# Reshaping an antibody's contacts with a bacterial ferredoxin

The starting design was an antibody Fv, made of a VH and a VL domain, set against a bacterial 4Fe-4S ferredoxin.

Target sequence: MTKQKPKGTRKKKCIVEINREWCKGCGICIAFCPKGALTGGDDDKACWSPENCICCGACELRCPDMAIEVKQE

Starting design: VH: QVQLKQSGPGLVQPSQSLSITCTVSGFSLTSYSVHWVRQSPGKGLEWLGVIYSDGDTRYNTPFTSRLSINKDNSKSQVFFKMNSLQSNDTAIYYCARRLSEYQNAFAYWGQGTLVTVSA VL: DILLTQSPVILSVSPGERVSFSCRASQSVGYILHWYQQRTNGSPRLLIKYATNLESGIPSRFSGSGSGTDFTLSINSVESEDIADYYCQQNIGSTKTFGAGTKLELK

Co-folded model of the target and the binder:
């Protein structure tokens, strides 16, 4: 019965940008995203999907390479 | 049909080099990374490294000094080379590909190449 | 590196019994945890992806559960073809690790 994506997320308007040059693929943002909005791309770097994102900014705060920016709209 | 076919088994003397060719079909090496995993009695399944679609590589830390992965996109071939083999490098070596652009489980595996390093 | 600890090392069961395989991660991997079956002389075969999602072509008697650090693979009624080694694998970032495996055998 486990779901891949959280149900009922109220979307806030934001854009999550990931600088692929700075990202080293550590996976911290993916592991700690509460809504599963980040996954590993084929280059093993974070990829953002707006579908489940709640714009909480945890990924930006936790990124050790400062590769993630959450821009509020 | 995604397939990965590896070159045949090898007997390697201590301190020599191992070379394995993984020939892929059903997908382009410009679209998908290829990973290498070995399986030994002592350490089980062990991820060794990857060559990404753009040609960049990443190696598991214990192997960075002796592992080299290269490819020829036009021939659909990935080349695995590891130097300075010792007896504990005896293992089955696999190339593998992830399921899709968005799903990173290793869904496709080569048949494996048994490599024996003589004592 | 993220250490994956599988237990038990060996499961011995009778046909038709329910069996569960444990995998524990040394730190959170979220749901980025995959399960593989490996039969004698075979390559690993993907069974369960992302902790709970059954891979296409895998019998429905297999299921997965868990998130974070504690994960379980279950077979609700073991068949003789299920005799194999079972491995968990985390793939959260650029470094990948596997558990040491659990061997399933019939009594």

Residues are numbered sequentially along each chain. Antibody residues carry the prefix VH or VL, and all others belong to the target.

The VH domain faced an acidic stretch of the target, Asp42 to Asp44. VH Ser33 hydrogen-bonded to Asp42, VH Tyr52 lay along the aspartates, and VH Arg98 formed a salt bridge with Asp42. VL Lys96 paired with Asp44. Nearby, VL Ile32 and VL Ile92 rested against the helix carrying Ile30 and Ala31, while VL Ser94 and VH Arg58 bonded to the backbone of Gly25 and Lys24, respectively.

Every structure and outcome here reflects a computer model's view of the interface, and none was measured in a laboratory. Each mutant was built on and compared with the parent sequence, meaning the best design up to that point.

## VH Tyr32 to Arg

VH Tyr32, in CDR-H1, only grazed Asp42. With Arg in its place, the target was predicted to find the antibody a tighter partner, and this mutant became the parent sequence.

The arginine also just grazed Asp42, so no new bond explained the gain. A positive charge near a run of aspartates may have helped through longer-range attraction.

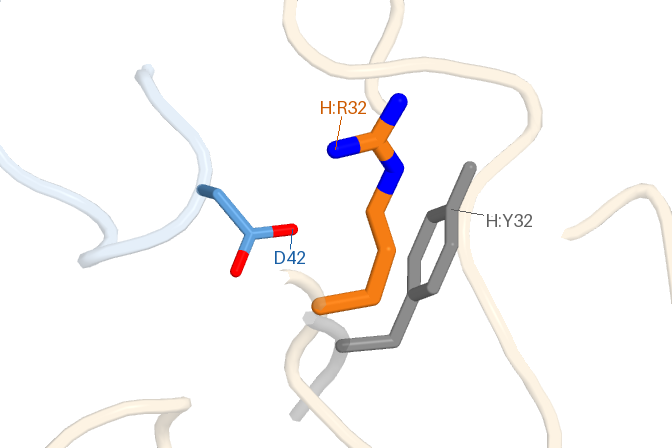
VH Tyr32 to Arg beside the target's Asp42, with the old side chain in gray, the new one in orange and target residues in blue. Each close-up shows one of several predicted models, with close polar atoms joined by dashes; only those that persist from model to model count as bonds in the text.

## VL Val29 to Ile

VL Val29, in CDR-L1, had no consistent contact with the target. The Ile mutant's predicted affinity stayed about level with the parent's, and the swap was not kept.

Isoleucine did not reach the target either, and an extra methyl group there probably had little to offer. VL Ile92 lost its contact with Ile30, at no evident cost.

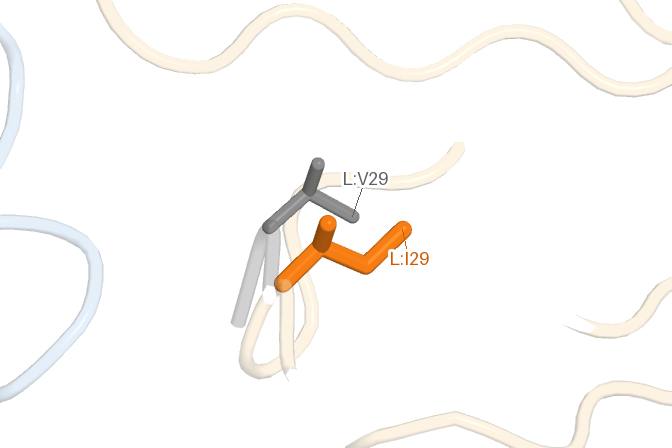
VL Val29 to Ile, with no target residue near enough to be drawn.

## VH Arg98 to Lys and VL Asn91 to Leu

VH Arg98, in CDR-H3, lay against Gly41 and Asp42 and hydrogen-bonded to the backbone of Gly40 and Gly41. VL Asn91, in CDR-L3, brushed Asp44. Predicted affinity for the double mutant went down, and the parent was retained.

The lysine formed a salt bridge with Asp44 in place of the backbone bonds, and the leucine made no lasting contact. VH Arg32 gained a bridge to Asp42, but VL Tyr50 let go of Thr39, and VL Ile92 of Ile30 and Ala31. Lysine keeps the charge but lacks arginine's broad array of hydrogen-bond donors, which may have mattered, although the two swaps were not separated.

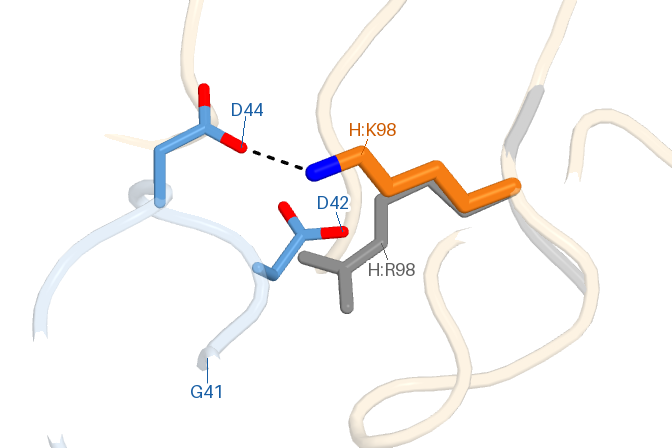
VH Arg98 to Lys near Gly41, Asp42 and Asp44, with the earlier binder superimposed on the new pose.

## VH Arg32 to Gly

VH Arg32 sat at the edge of Asp42, hardly touching it. With Gly there, the modelled interaction was disfavoured, so arginine stayed.

Glycine kept the same marginal contact. Since both tyrosine and glycine fell short of arginine, charge was a likelier explanation than size, though glycine may also have loosened the loop.

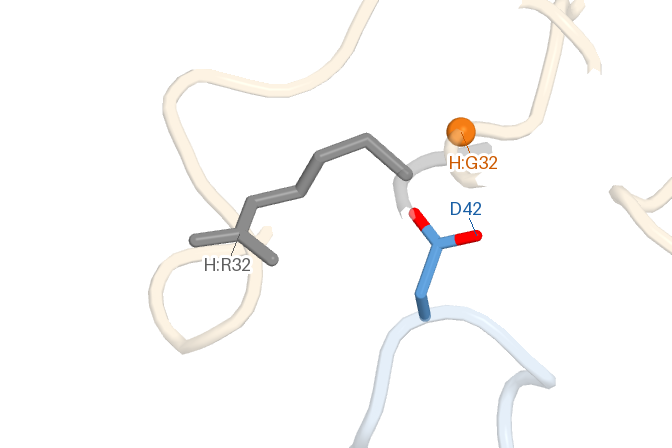
VH Arg32 to Gly beside Asp42.

## VL Ile32 to Arg and VL Tyr50 to His

VL Ile32, in CDR-L1, leaned on Ile30, and VL Tyr50, in CDR-L2, hydrogen-bonded to Thr39. The double mutant was predicted to perform on par with the parent, and neither swap was adopted.

The arginine left Ile30 to lie against Thr39 and bond to the backbone of Leu38. The histidine made no stable contact, while VH Tyr102 picked up Gly41. The gains and losses may have roughly cancelled.

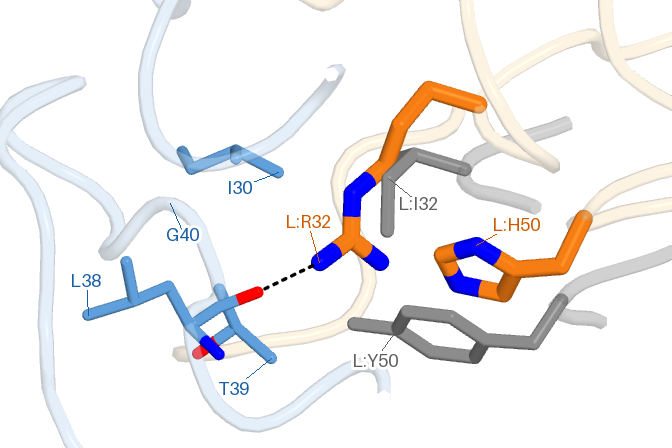
VL Ile32 to Arg and VL Tyr50 to His, with Ile30, Leu38, Thr39 and Gly40.

## VH Ser53 to Arg and VL Ile92 to Val

VH Ser53, in CDR-H2, had no regular contact with the target, whereas VL Ile92, in CDR-L3, sat against Gly27, Ile30 and Ala31. For this pair the model expected binding to rise, and both swaps entered the parent sequence.

Valine kept the same partners with a smaller side chain, and VL Ser28 gained contact with Phe32. The arginine only brushed Asp42, but it brought more positive charge to the acidic loop. Either swap, or both, could have supplied the benefit.

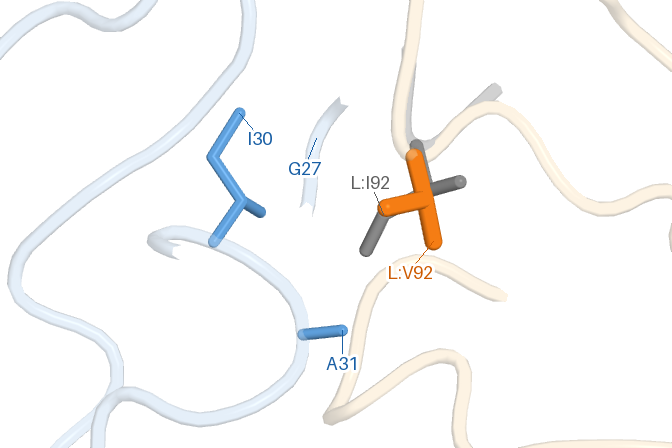
VL Ile92 to Val against Gly27, Ile30 and Ala31.

## VH Asn104 to Pro and VL Thr95 to Ile

VH Asn104, in CDR-H3, skimmed Thr39 and Gly40, and VL Thr95, in CDR-L3, had no persistent contact. With both swaps engineered in, the antibody was predicted to be a tighter partner, and both were carried forward.

Neither position changed its contacts. VL Ser94 came to rest on Asp44, while VH Arg98 lost its salt bridge with Asp42, so the contacts offered no clear explanation. Proline and a branched hydrophobic side chain might have steadied their loops.

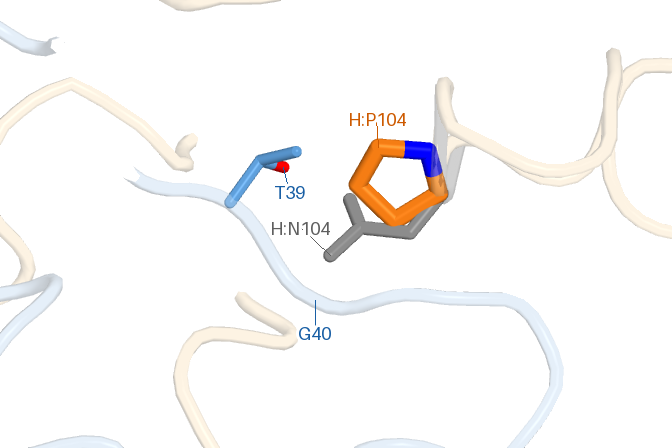
VH Asn104 to Pro beside Thr39 and Gly40.

## VH Ser31 to Tyr and VH Tyr52 to His

VH Ser31, in CDR-H1, lightly touched Asp42. VH Tyr52, in CDR-H2, spanned Asp42, Asp43 and Asp44 and hydrogen-bonded to Asp44. This mutant's predicted affinity sank far below the parent's, and it was dropped.

The new tyrosine still only skimmed Asp42. The histidine touched Asp43 and bonded to the backbone of Asp42, but no longer reached Asp44. Its shorter reach was a plausible cause, though the added bulk at VH position 31 may have contributed.

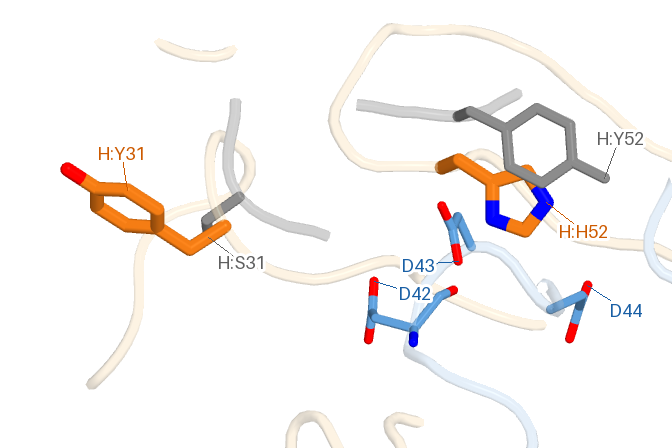
VH Tyr52 to His and VH Ser31 to Tyr, with Asp42, Asp43 and Asp44.

## VH Asp56 to Asn

VH Asp56, in CDR-H2, made no sustained contact with the target. Predicted affinity for the Asn mutant stayed about the same, and the parent was left unchanged.

Asparagine also stayed clear of the target. Removing a negative charge might seem useful opposite an acidic patch, but this one was perhaps too remote to matter.

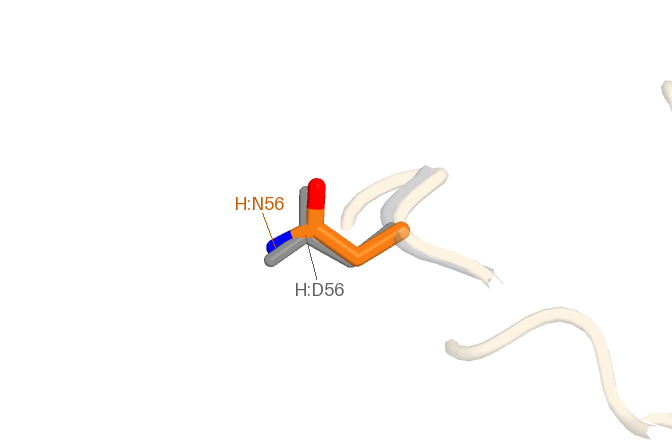
VH Asp56 to Asn, with no target residue within drawing range.

## VH Arg98 to Gln and VL Gly30 to Trp

VH Arg98 held the backbone of Gly40 and Gly41 and lay against Gly41 and Asp42. VL Gly30, in CDR-L1, just met Ala31. In this mutant the computed interaction was strongly disfavoured, and both swaps were discarded.

The model could not place the antibody reliably, so no new contacts could be read. Glutamine removed a charge beside the acidic loop, and tryptophan may have crowded the helix. Their separate effects were unknown.

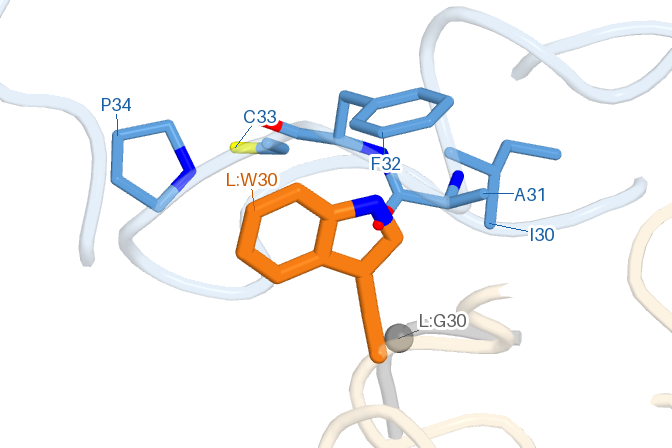
VL Gly30 to Trp near Ile30 through Pro34, with the mutant superimposed on the parent's pose.

## VH Arg53 to Phe

In the parent as now modelled, VH Arg53 formed a salt bridge with Asp42. The Phe mutant was predicted to perform worse, so arginine was kept.

The ring lay against Asp42 and Asp43. VH Ser33 gained a bond to the Asp42 backbone, while VH Tyr52 lost contact with that residue. A nonpolar ring could cover carboxylates but not balance their charge, which probably made it the poorer neighbour.

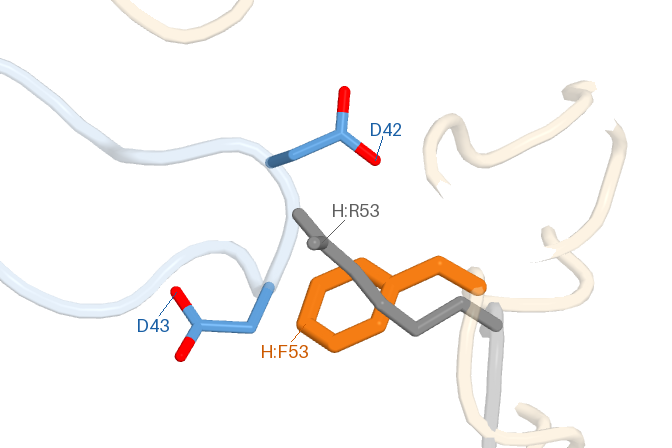
VH Arg53 to Phe beside Asp42 and Asp43.

## VL Gly30 to Arg

VL Gly30 made only glancing contact with Ala31. For the Arg swap the model expected binding to fall, and glycine remained.

The arginine reached Pro34 and hydrogen-bonded to the backbone of Cys33 and Pro34. However, VL Ser28 lost its hold on Ala31 and Phe32, and VH Arg98 no longer lay against Gly41. A large side chain here seemed to win its own contacts by displacing others.

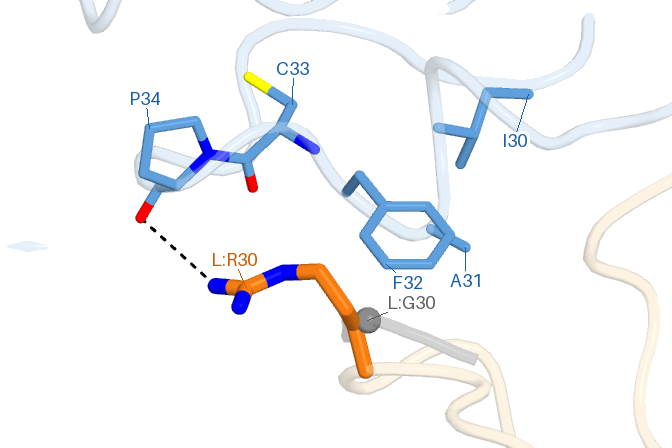
VL Gly30 to Arg alongside Ile30, Ala31, Phe32, Cys33 and Pro34.

## VH Tyr52 to His and VL Ser94 to Lys

VH Tyr52 covered the aspartate run and bonded to Asp44. VL Ser94, in CDR-L3, shared a backbone hydrogen bond with Gly25 and touched Asp44. With both swaps, the target was predicted to find the antibody a looser partner, and the parent stood.

Histidine kept only Asp43. The lysine lay against Gly25 and bonded to the Lys24 backbone, and VH Arg58 gained a salt bridge with Asp44. Lost tyrosine contacts were again a likely cause, but the VL swap also gave up a backbone pairing.

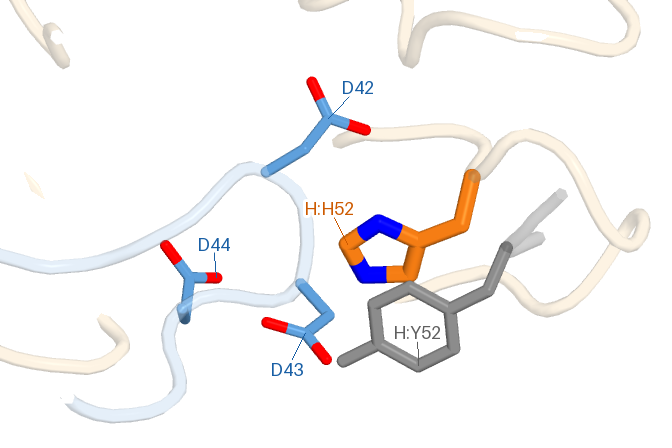
VH Tyr52 to His facing Asp42, Asp43 and Asp44.

## VL Tyr50 to Gly

VL Tyr50 hydrogen-bonded to Thr39. The Gly mutant's predicted affinity rose above the parent's, and it became the new parent sequence.

Glycine made no regular contact, and VL Ser94 lost its contact with Asp44, so the contacts did not account for the gain. Removing the ring may have let neighbouring loops settle. The Thr39 bond appeared dispensable, as the earlier double mutant with histidine here had also suggested.

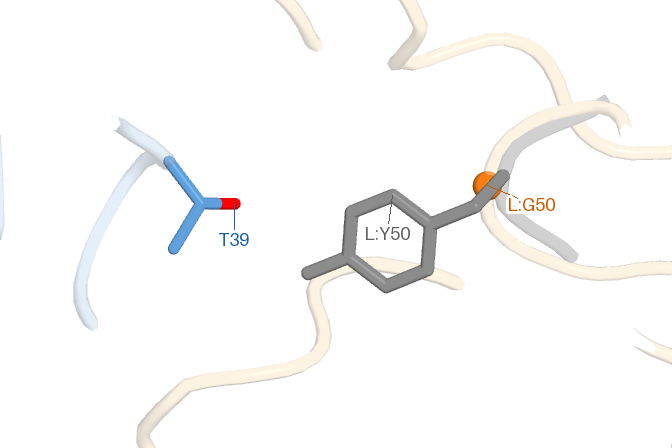
VL Tyr50 to Gly beside Thr39.

## VH Arg32 to Lys and VH Tyr52 to Leu

VH Arg32 grazed Asp42, while VH Tyr52 lay along the aspartates and bonded to Asp44. Predicted affinity for this mutant went down sharply, and neither swap was kept.

Lysine had no consistent contact. Leucine touched Asp42 and Asp43 but lost Asp44, having no hydroxyl to offer. Around Asp42, VH Ser33 gained a contact and VH Arg98 a salt bridge, while VH Arg53 lost its packing and VH Glu101 its backbone bond. VH Pro104 gained Thr39, and VL Val92 lost Ile30. Every mutant lacking VH Tyr52 had fared worse, which pointed to that residue, although it was never changed alone.

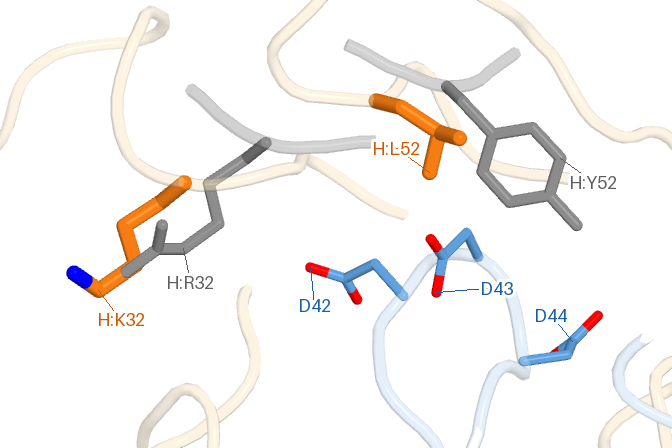
VH Tyr52 to Leu and VH Arg32 to Lys, with Asp42, Asp43 and Asp44.

## The resulting design and what the target wants

The best design was the VL Tyr50 to Gly mutant, which also carried VH Arg32, VH Arg53, VH Pro104, VL Val92 and VL Ile95. It was predicted to bind far better than the starting design, with moderate confidence in the modelled interface.

Final design: VH: QVQLKQSGPGLVQPSQSLSITCTVSGFSLTSRSVHWVRQSPGKGLEWLGVIYRDGDTRYNTPFTSRLSINKDNSKSQVFFKMNSLQSNDTAIYYCARRLSEYQPAFAYWGQGTLVTVSA VL: DILLTQSPVILSVSPGERVSFSCRASQSVGYILHWYQQRTNGSPRLLIKGATNLESGIPSRFSGSGSGTDFTLSINSVESEDIADYYCQQNVGSIKTFGAGTKLELK

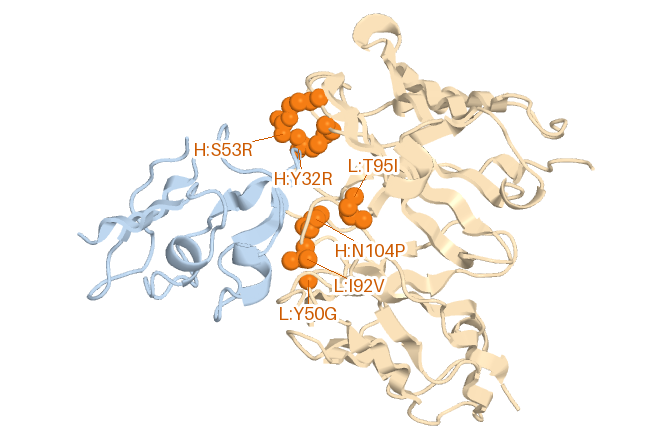
The whole final complex, with the target in pale blue, the binder in pale orange and side chains that differ from the start as orange spheres.

At the acidic stretch from Asp42 to Asp44, the predictions favoured positive charge and hydrogen-bond donors. Arginine beat the alternatives tested singly at VH positions 32 and 53. The best design also kept VH Arg98 on the Gly40 and Gly41 backbone, VH Ser33 on Asp42, VL Lys96 on Asp44, and the ring and hydroxyl of VH Tyr52 along the aspartates.

At the helix from Ile30 to Phe32, the predictions favoured a close fit from compact residues. VL Val92 and VL Ile32 supplied hydrophobic contact, while VL Ser28 and VL Gly30 bonded to the Ala31 backbone. VL Ser94 paired with nearby Gly25. Glycine was preferred to tyrosine at VL position 50, and VH Pro104 and VL Ile95 were favoured as a pair.

The predictions argued against bulk at VL position 30 and against giving up the arginine at VH position 32 or 53. They also discouraged replacing VH Tyr52 or VH Arg98, though that evidence came only from double mutants.